Editing a nanobody against a beta/gamma crystallin, one variant at a time

The target is a beta/gamma crystallin from Methylobacteriaceae, and the binder is a nanobody; residues are numbered sequentially along each chain as shown.

Target sequence: MTRSPFLMLLVLALASAGPAPVNAAEPFRRLPGRDLTARLPGMELTEDVHWTYGFERGGRQRSVSMGTIRTGAWRVRGDELCLDGGPDGARCFQVWAAGNAVDLRRDDGTLPDAGILHKPQSRR

Starting binder, the first working design: QVQLQESGGGLVQAGSSLRLACAATGSIGSIYRMGWYRQAPGKQRGMVAIINNAGETFYADSVKGRFTISRDNAKNTVYLQMNSLKPEDTATYYCHAIISAAGGSPNNLHSYWGQGTQVTVSS

Co-folded model of the target and the binder:
């Protein structure tokens, strides 16, 4: 008795087909205040159904929500967008974006105001 | 052009589960966000859950802990797993997506909406 079948090394090579994104867009990231100052003036943010925020040059904010028009002010403070003139006073948001897809987020865990940033549709 | 097609709605009893699916098809470049909204008769359409291209998820407070949104990127499909359904969840559920066209730029994004699928939860 001179045989020891000690070595049965079963090497399982798992071929991992890693999940490659087929149609990956750039990820959402927080915009710093300099990007807010560069990108918001003259633009509108909307999700096309319930609301629009208009960011006029010079700091006038005009918004529409459920057919109600409000006028107020907008400004950049540090790295946040702040809107004045709403029923709850000033509201400040962290702004996150991927291209022109934009979220207005707060730290309180509420749903973001999520929409597309575009030029106004108005004609002169 | 892009189409969104919802499926998985129905009539169920309170405490049951449903899984909604929404597939995006057509000339799709990149998907930036997909999600679910709902509208009960006489109410405005409200956000239920969204998932973005960073994998972040957001939920309405009324569904947290009961609903789970997920995405299959290979199929351009979003799912809403709805557990512990209540009569208050009765609504038409709409898929929403923010998408660029094939060959499009991130500065040329569009909103797309599905036609809706009915969820009815009886007590």

The structures and the outcomes below were all computed, not measured in a laboratory, so every gain or loss described here is a prediction.

1. The first variant carried two edits in the binder's CDR2, E56L and Y59E. Together they were predicted to diminish binding severely, and the working design stayed as it was. Before the change, binder E56 formed a salt bridge with target R105, while binder Y59 made only slight contact with target L111. Afterwards the model could not place either new side chain with confidence. Leucine has no charge to offer an arginine, which may account for part of the loss, but with two edits made at once the blame cannot be divided.

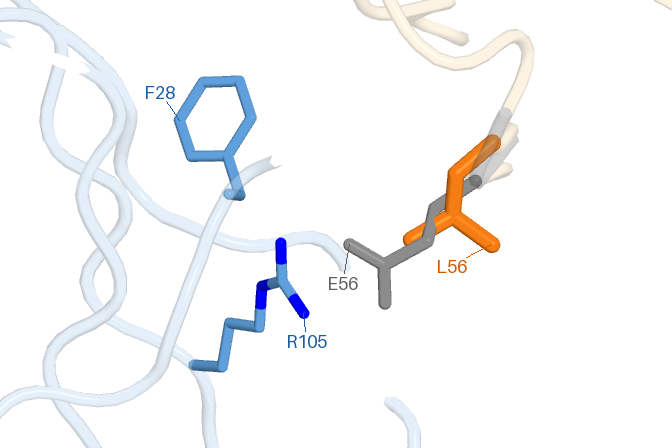
E56L in the binder's CDR2, near target F28 and R105, with the old side chain in gray, the new one in orange and the target's residues in blue. Dashes in these pictures mark polar contacts in a single prediction; the text counts only contacts that most of the models share.

2. The next variant made a single edit, Y59R, again in CDR2. Its computed binding went up, so R59 was carried forward into the working design. The contacts do little to explain this. Tyrosine had lightly touched target L111, and arginine touched the same residue just as lightly. Elsewhere, binder N53 no longer packed against target A25, which would not obviously help. The gain is best taken as a prediction without a visible cause.

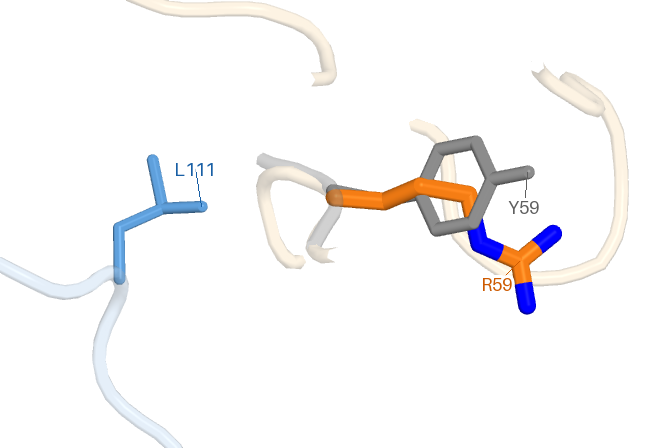
Y59R in the binder's CDR2, beside target L111.

3. E56L was then tried alone, on the working design that now held R59. Predicted affinity decreased sharply, and E56 was kept. In the working design, glutamate's negative charge paired with the positive charge of target R105. With leucine there, the model gave no trustworthy placement for the residue. Since nothing else was changed, this large loss belongs to E56L itself. The likeliest reason is that an oily side chain cannot replace the charge pairing with R105.

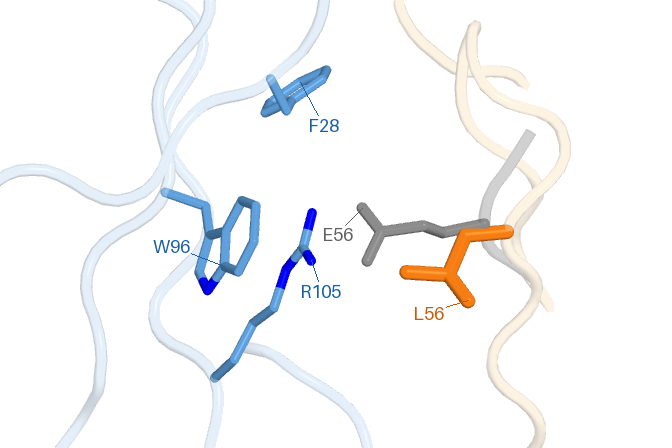
E56L as a single edit, near target F28, W96 and R105.

4. Two edits came together in this variant: A54D in CDR2 and I98V in CDR3. The pair was predicted to boost binding, and both D54 and V98 joined the working design. Alanine 54 had packed on target P27; aspartate only brushed P27 and F28. Valine 98 kept the packing on target I116 that isoleucine had made. Around them, binder Y37 gained a hydrogen bond to target E47, N52 gained one to target D103, and R45 now packed on target V49, while E56 let go of target R105. The new polar contacts may outweigh the lost salt bridge, though neither edit can be credited separately.

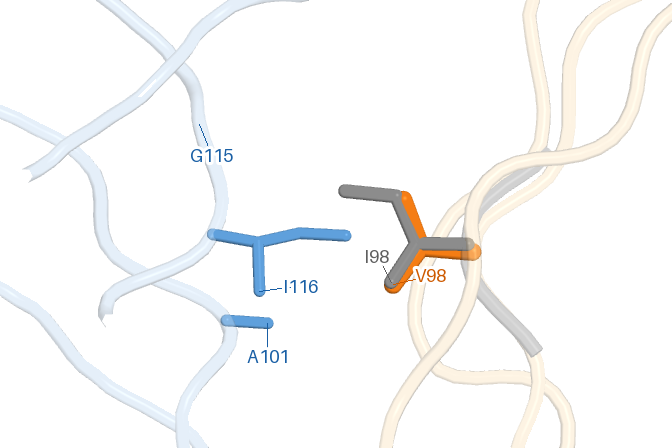
I98V in the binder's CDR3, near target A101, G115 and I116.

5. Three edits were combined next: G29A in CDR1, R59Y in CDR2, which restored the starting tyrosine, and N107D in CDR3. Computed binding was essentially unchanged, and none of the three was adopted. The small residue at 29 shifted its light touch from target N23 to target P21 and V22. Residue 59 still only grazed L111. At 107, the hydrogen bond to target N100 survived, probably because it is made by the binder's backbone and not by the side chain that changed. Binder L109 also came to pack on target I116. Small effects could be cancelling one another here, so the result does not prove each edit neutral.

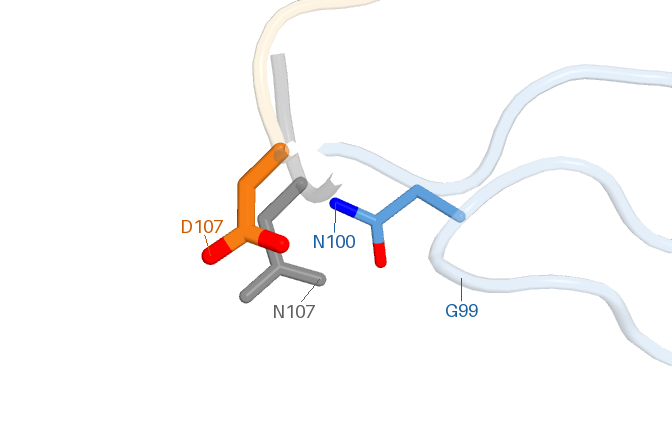
N107D in the binder's CDR3, beside target G99 and N100.

6. R33V was a single edit in CDR1. The model made this variant much less likely to bind, and R33 stayed. Arginine had formed a salt bridge with target D103 and packed on target A114. Valine instead packed on target F28, leaving D103 without its charged partner. Binder R45 gained packing on target H50, but hydrogen bonds from Y37 to target E47, from N53 to the backbone of F28 and from K64 to the backbone of G109 all disappeared. The simplest inference is that a small, uncharged side chain cannot do arginine's work opposite an aspartate.

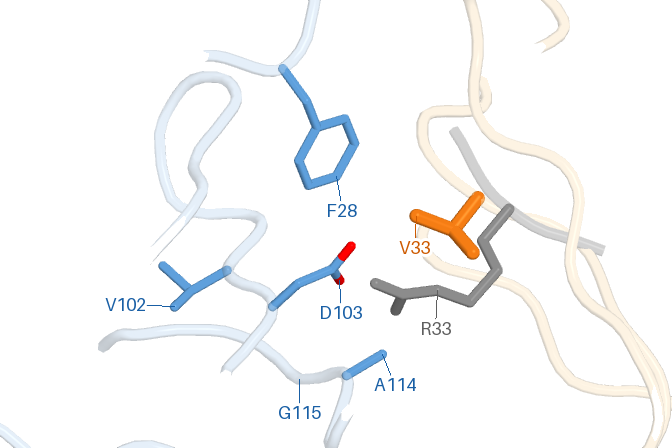
R33V in the binder's CDR1, near target F28, V102, D103, A114 and G115.

7. This variant joined S30N in CDR1 with N52R and F58E in CDR2. It was expected to hurt binding badly, and the working design was left alone. Binder S30 had hydrogen-bonded to the backbone of target N23 and A25; asparagine kept only packing, on A24 and A25. Arginine 52 gained a salt bridge with target D103 but also sat close to target R105, which carries the same charge. Glutamate 58 still packed on target P112 but no longer on R105, where phenylalanine had packed on both. Crowding two positive charges together may have offset the new salt bridge, yet the three edits cannot be told apart.

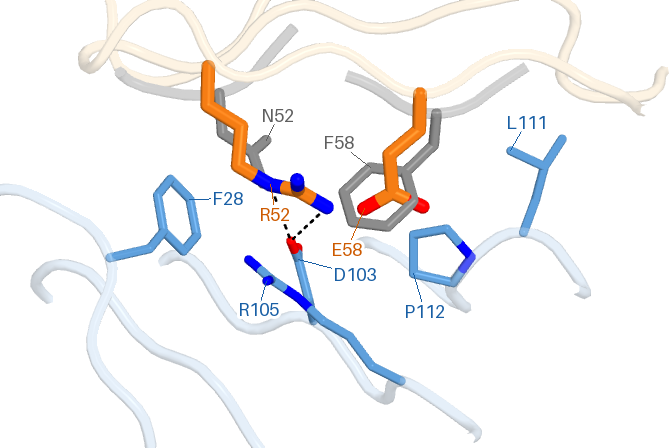
N52R and F58E in the binder's CDR2, near target F28, D103, R105, L111 and P112.

8. Two earlier changes were reversed together here: R59Y in CDR2 and V98I in CDR3. Predicted affinity decreased, so R59 and V98 both remained. The direct contacts looked the same as before, with residue 59 grazing target L111 and residue 98 packing on target I116. The differences lay elsewhere. Binder E56 regained its salt bridge with target R105 and R45 packed on H50, but Y32 lost its packing on target A101, R33 lost A114, and Y37 lost its hydrogen bond to E47. Isoleucine is slightly larger than valine and may have disturbed its surroundings, but the two reversals were not separated.

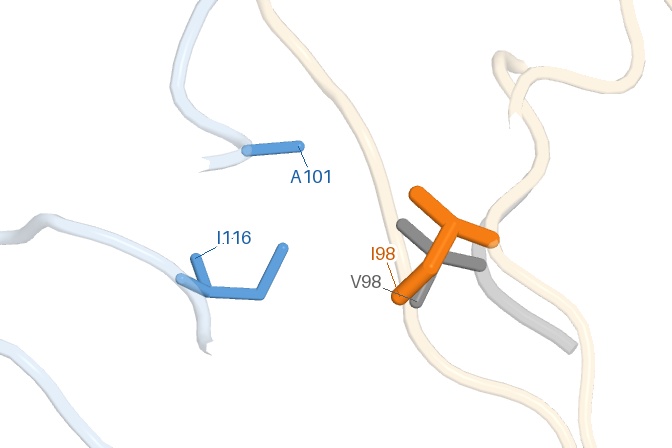
V98I in the binder's CDR3, near target A101 and I116.

9. H110Q, a single edit in CDR3, followed. Computed binding held steady, and histidine was retained. Both histidine and glutamine made only slight contact with target I116, and no other contact was seen to change. A side chain that touches the target so little probably has little influence on binding, whichever of these two polar residues is present.

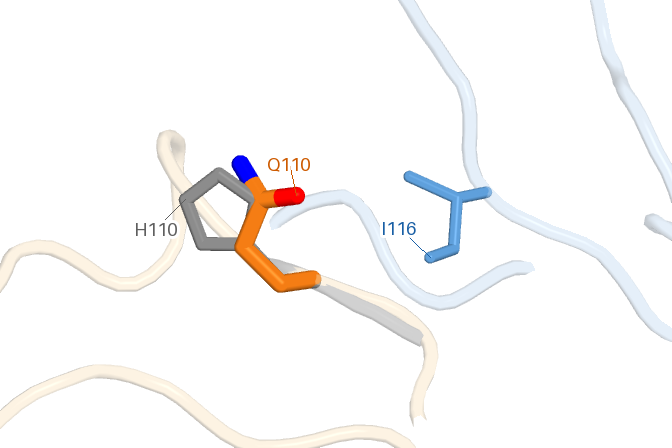
H110Q in the binder's CDR3, beside target I116.

10. The next variant paired R33I in CDR1 with L109I in CDR3. It was far less likely to bind, by the model, and neither edit was kept. In the working design, binder R33 held target D103 through a salt bridge and packed on A114, while L109 packed on target N100 and A101. The model could not position either isoleucine reliably. Isoleucine, like the valine tried earlier at 33, is uncharged and cannot pair with D103, so that edit may well have contributed. What L109I did by itself remains unknown.

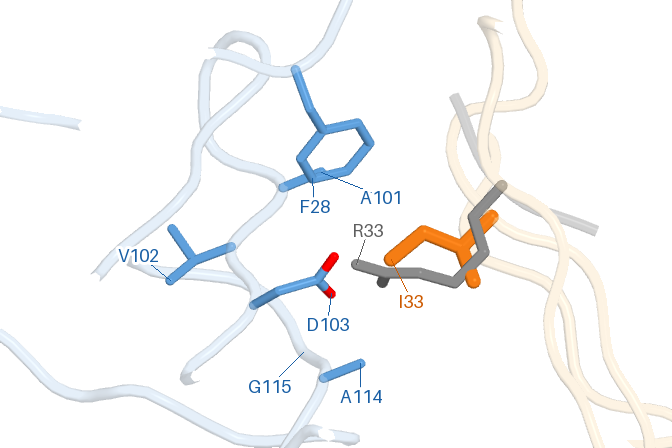
R33I in the binder's CDR1, near target F28, A101, V102, D103, A114 and G115.

11. Two neighbours in CDR1 were changed at once, Y32M and R33V. Binding was predicted to fall steeply, and the original pair stayed in place. Tyrosine 32 had rested against three small target residues, A25, A98 and A101, beside the salt bridge from R33 to target D103. Neither replacement could be placed with confidence. R33V had already caused a large predicted loss alone, and the missing charge probably matters here too. This variant therefore says little about methionine at 32.

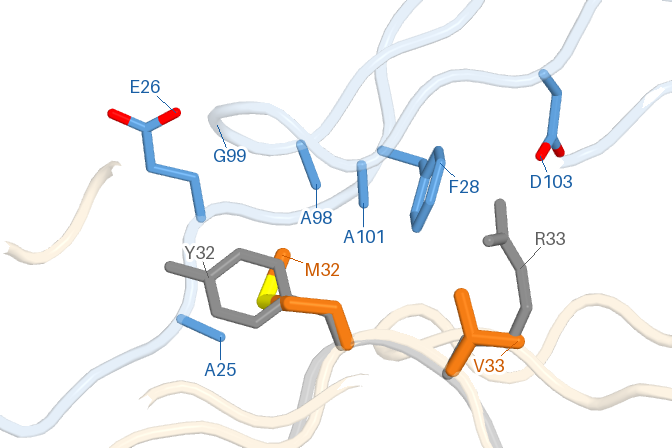
Y32M and R33V laid onto the earlier design's pose, near target A25, E26, F28, A98, G99, A101 and D103.

12. R33H in CDR1 was combined with G103I in CDR3. The pair was expected to hurt binding greatly, and it was set aside. Histidine still formed a hydrogen bond to target D103 and now packed on target F28, but arginine's salt bridge and its packing on A114 were gone. Isoleucine 103 packed on target N23, which glycine had only skimmed. Binder E56 also recovered its salt bridge with R105, while Y37 lost its hydrogen bond to E47. A shorter side chain with weaker positive charge may not be an adequate stand-in for arginine, though G103I could share the blame.

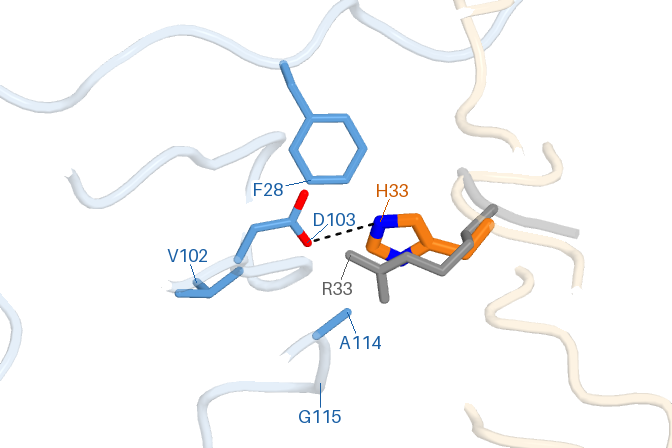
R33H in the binder's CDR1, near target F28, V102, D103, A114 and G115.

13. This variant spread three edits over the three CDRs: Y32N in CDR1, N52W in CDR2 and P106L in CDR3. Computed binding went down by a large margin, and nothing was carried forward. The working design had Y32 packed on target A25, A98 and A101, N52 packed on F28 and hydrogen-bonded to D103, and P106 joined to target N100 backbone to backbone. None of the new residues received a dependable placement. Asparagine lacks tyrosine's aromatic ring and would be expected to pack less well on the alanines, but the share of each edit is unknown.

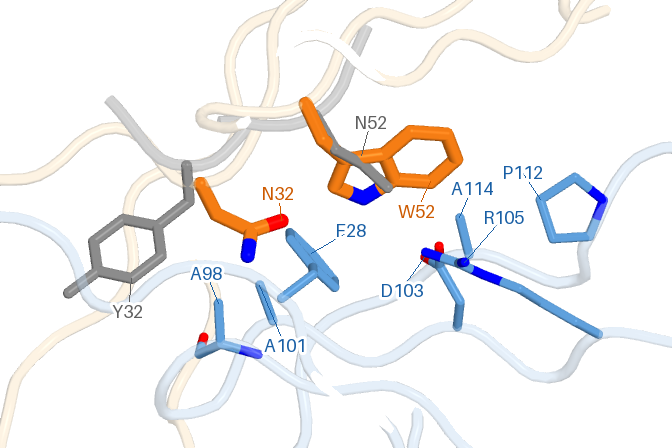
Y32N and N52W laid onto the earlier design's pose, near target F28, A98, A101, D103, R105, P112 and A114.

14. Three more edits arrived together: G29F in CDR1, N52P in CDR2 and S100Q in CDR3. They were predicted to boost binding, and F29, P52 and Q100 all entered the working design. Phenylalanine 29 packed on target N23, where glycine had made only slight contact. Proline 52 kept its packing on target F28 but gave up asparagine's hydrogen bond to D103. Residue 100 had no lasting contact with the target before or after. Binder R33 gained hydrogen bonds to the backbone of target V102 and G115, and I50 packed on P112, although Y32 lost A101. The larger surface of phenylalanine may have helped, but no edit was isolated.

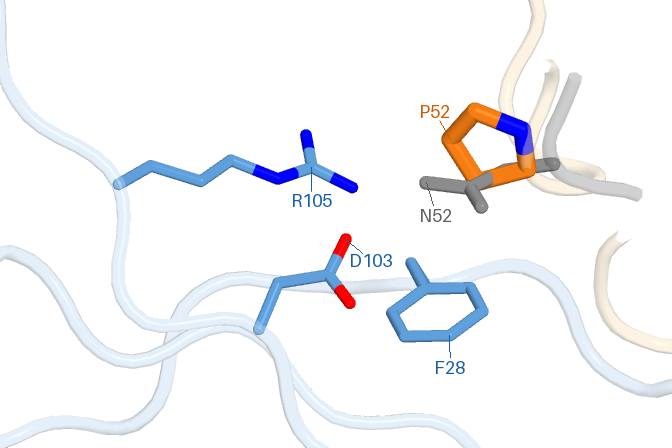
N52P in the binder's CDR2, near target F28, D103 and R105.

15. F29H tested another aromatic residue at the newly changed position in CDR1. The prediction barely moved, and F29 was kept. Phenylalanine had packed on target N23. Histidine packed there too, and the residue's backbone also formed a hydrogen bond with the backbone of N23. That extra bond brought no predicted benefit. Since both side chains are aromatic and rest on the same target residue, they may simply be interchangeable here.

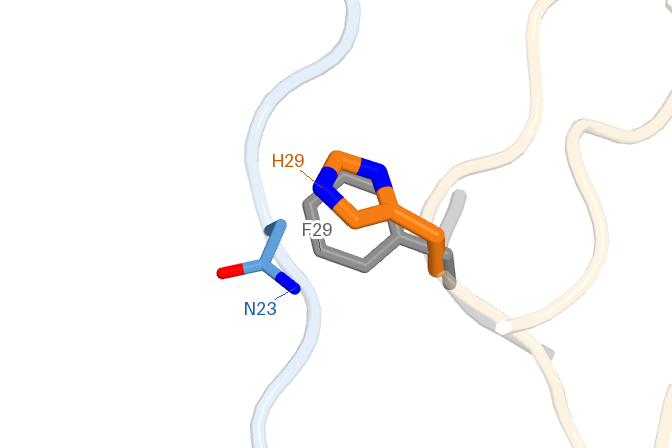
F29H in the binder's CDR1, beside target N23.

16. D54A, a single edit in CDR2, put back the starting alanine. Predicted affinity decreased, so D54 remained. By this stage aspartate packed on target F28 and formed a salt bridge with target R105; alanine made no lasting contact at all. Binder R33 also lost its hydrogen bonds to the backbone of V102 and G115, and Y37 lost the one to E47. New contacts from F29, Y32 and R45 did not make up the difference. The loss of a negative charge facing R105 is a reasonable explanation.

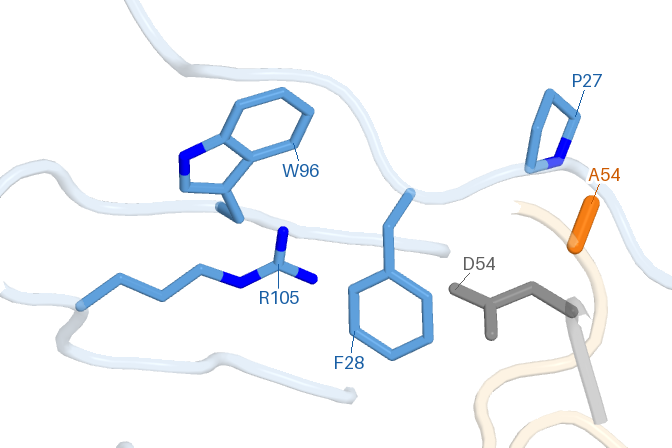
D54A in the binder's CDR2, near target P27, F28, W96 and R105.

17. Two CDR3 edits were made together, L109T and S111D. The variant was predicted to bind much more weakly, and both original residues stayed. Leucine 109 had packed on target N100 and A101, with its backbone hydrogen-bonded to N100, and S111 had hydrogen-bonded to target D48. Neither new residue could be located with confidence. Aspartate at 111 would bring a negative charge towards the negatively charged D48, a plausible source of trouble, but threonine's effect at 109 cannot be separated from it.

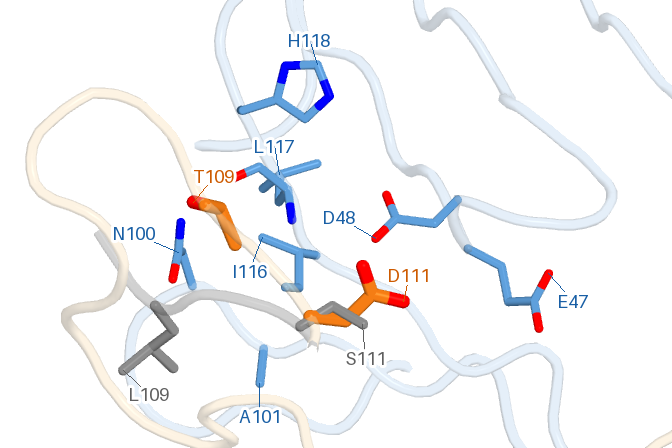
L109T and S111D laid onto the earlier design's pose, near target E47, D48, N100, A101, I116, L117 and H118.

18. Y32W exchanged one aromatic residue for another in CDR1. Computed binding dropped heavily, and tyrosine stayed. Y32 had packed on target A25 and A98, and the model found no convincing position for tryptophan. As this was the only edit, the large loss can be assigned to it. Tryptophan is bulkier than tyrosine, so it may not fit the space that tyrosine occupied against these small alanines.

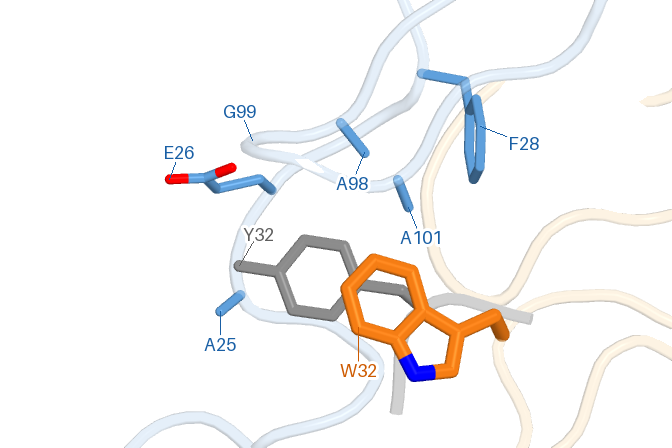
Y32W in the binder's CDR1, near target A25, E26, F28, A98, G99 and A101.

The best design overall was therefore the working design reached with G29F, N52P and S100Q, which also carried Y59R, A54D and I98V. Its predicted improvement over the starting binder was large, though whether it binds in reality is unknown.

Final binder sequence: QVQLQESGGGLVQAGSSLRLACAATGSIFSIYRMGWYRQAPGKQRGMVAIIPNDGETFRADSVKGRFTISRDNAKNTVYLQMNSLKPEDTATYYCHAVIQAAGGSPNNLHSYWGQGTQVTVSS

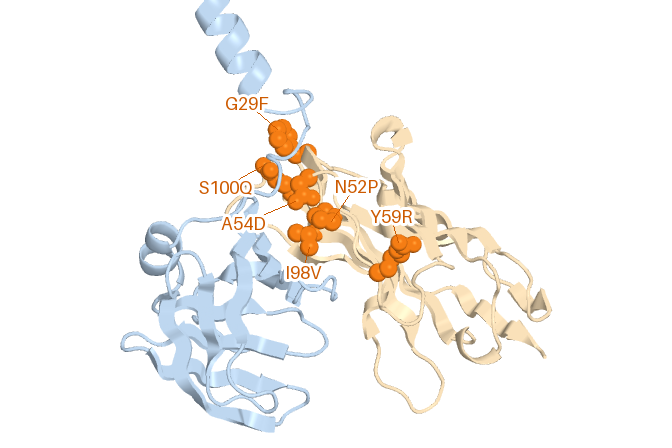
The whole final complex, with the target in pale blue, the binder in pale orange and the side chains that differ from the start shown as orange spheres.

What this target wants from a binder

The predictions favor a binder that answers the target's charges. Position 33 calls for arginine, which faces target D103: valine alone cost a great deal, and isoleucine and histidine failed in company. Target R105 favors a negative charge from CDR2. E56 supplied it at first and D54 later, and removing either one, in the design of its time, was predicted to hurt. Regaining the E56 salt bridge did not rescue other variants, so that contact is not enough by itself.

Position 32 favors tyrosine against the target's small alanines. Tryptophan failed there alone, while methionine and asparagine failed only alongside other edits. In CDR3, the predictions support keeping L109 near N100 and A101, and S111 near D48, though their replacements were never tested singly. Valine at 98 suits the contact with I116, with the same caution. Backbone contacts with N100 from 106, 107 and 109 are also worth preserving.

Some positions leave more freedom. An aromatic residue at 29 is reasonable, with phenylalanine and histidine predicted to be equivalent, and 110 accepted glutamine without change. Arginine at 59 helped when introduced alone, for reasons the contacts do not show. Proline at 52 belonged to a successful combination, whereas arginine and tryptophan there appeared only in failing ones.

The changes to avoid are uncharged residues at 33, leucine at 56 and tryptophan at 32. It is also prudent to avoid placing a charge near a like charge on the target, although the variants that did so always carried other edits.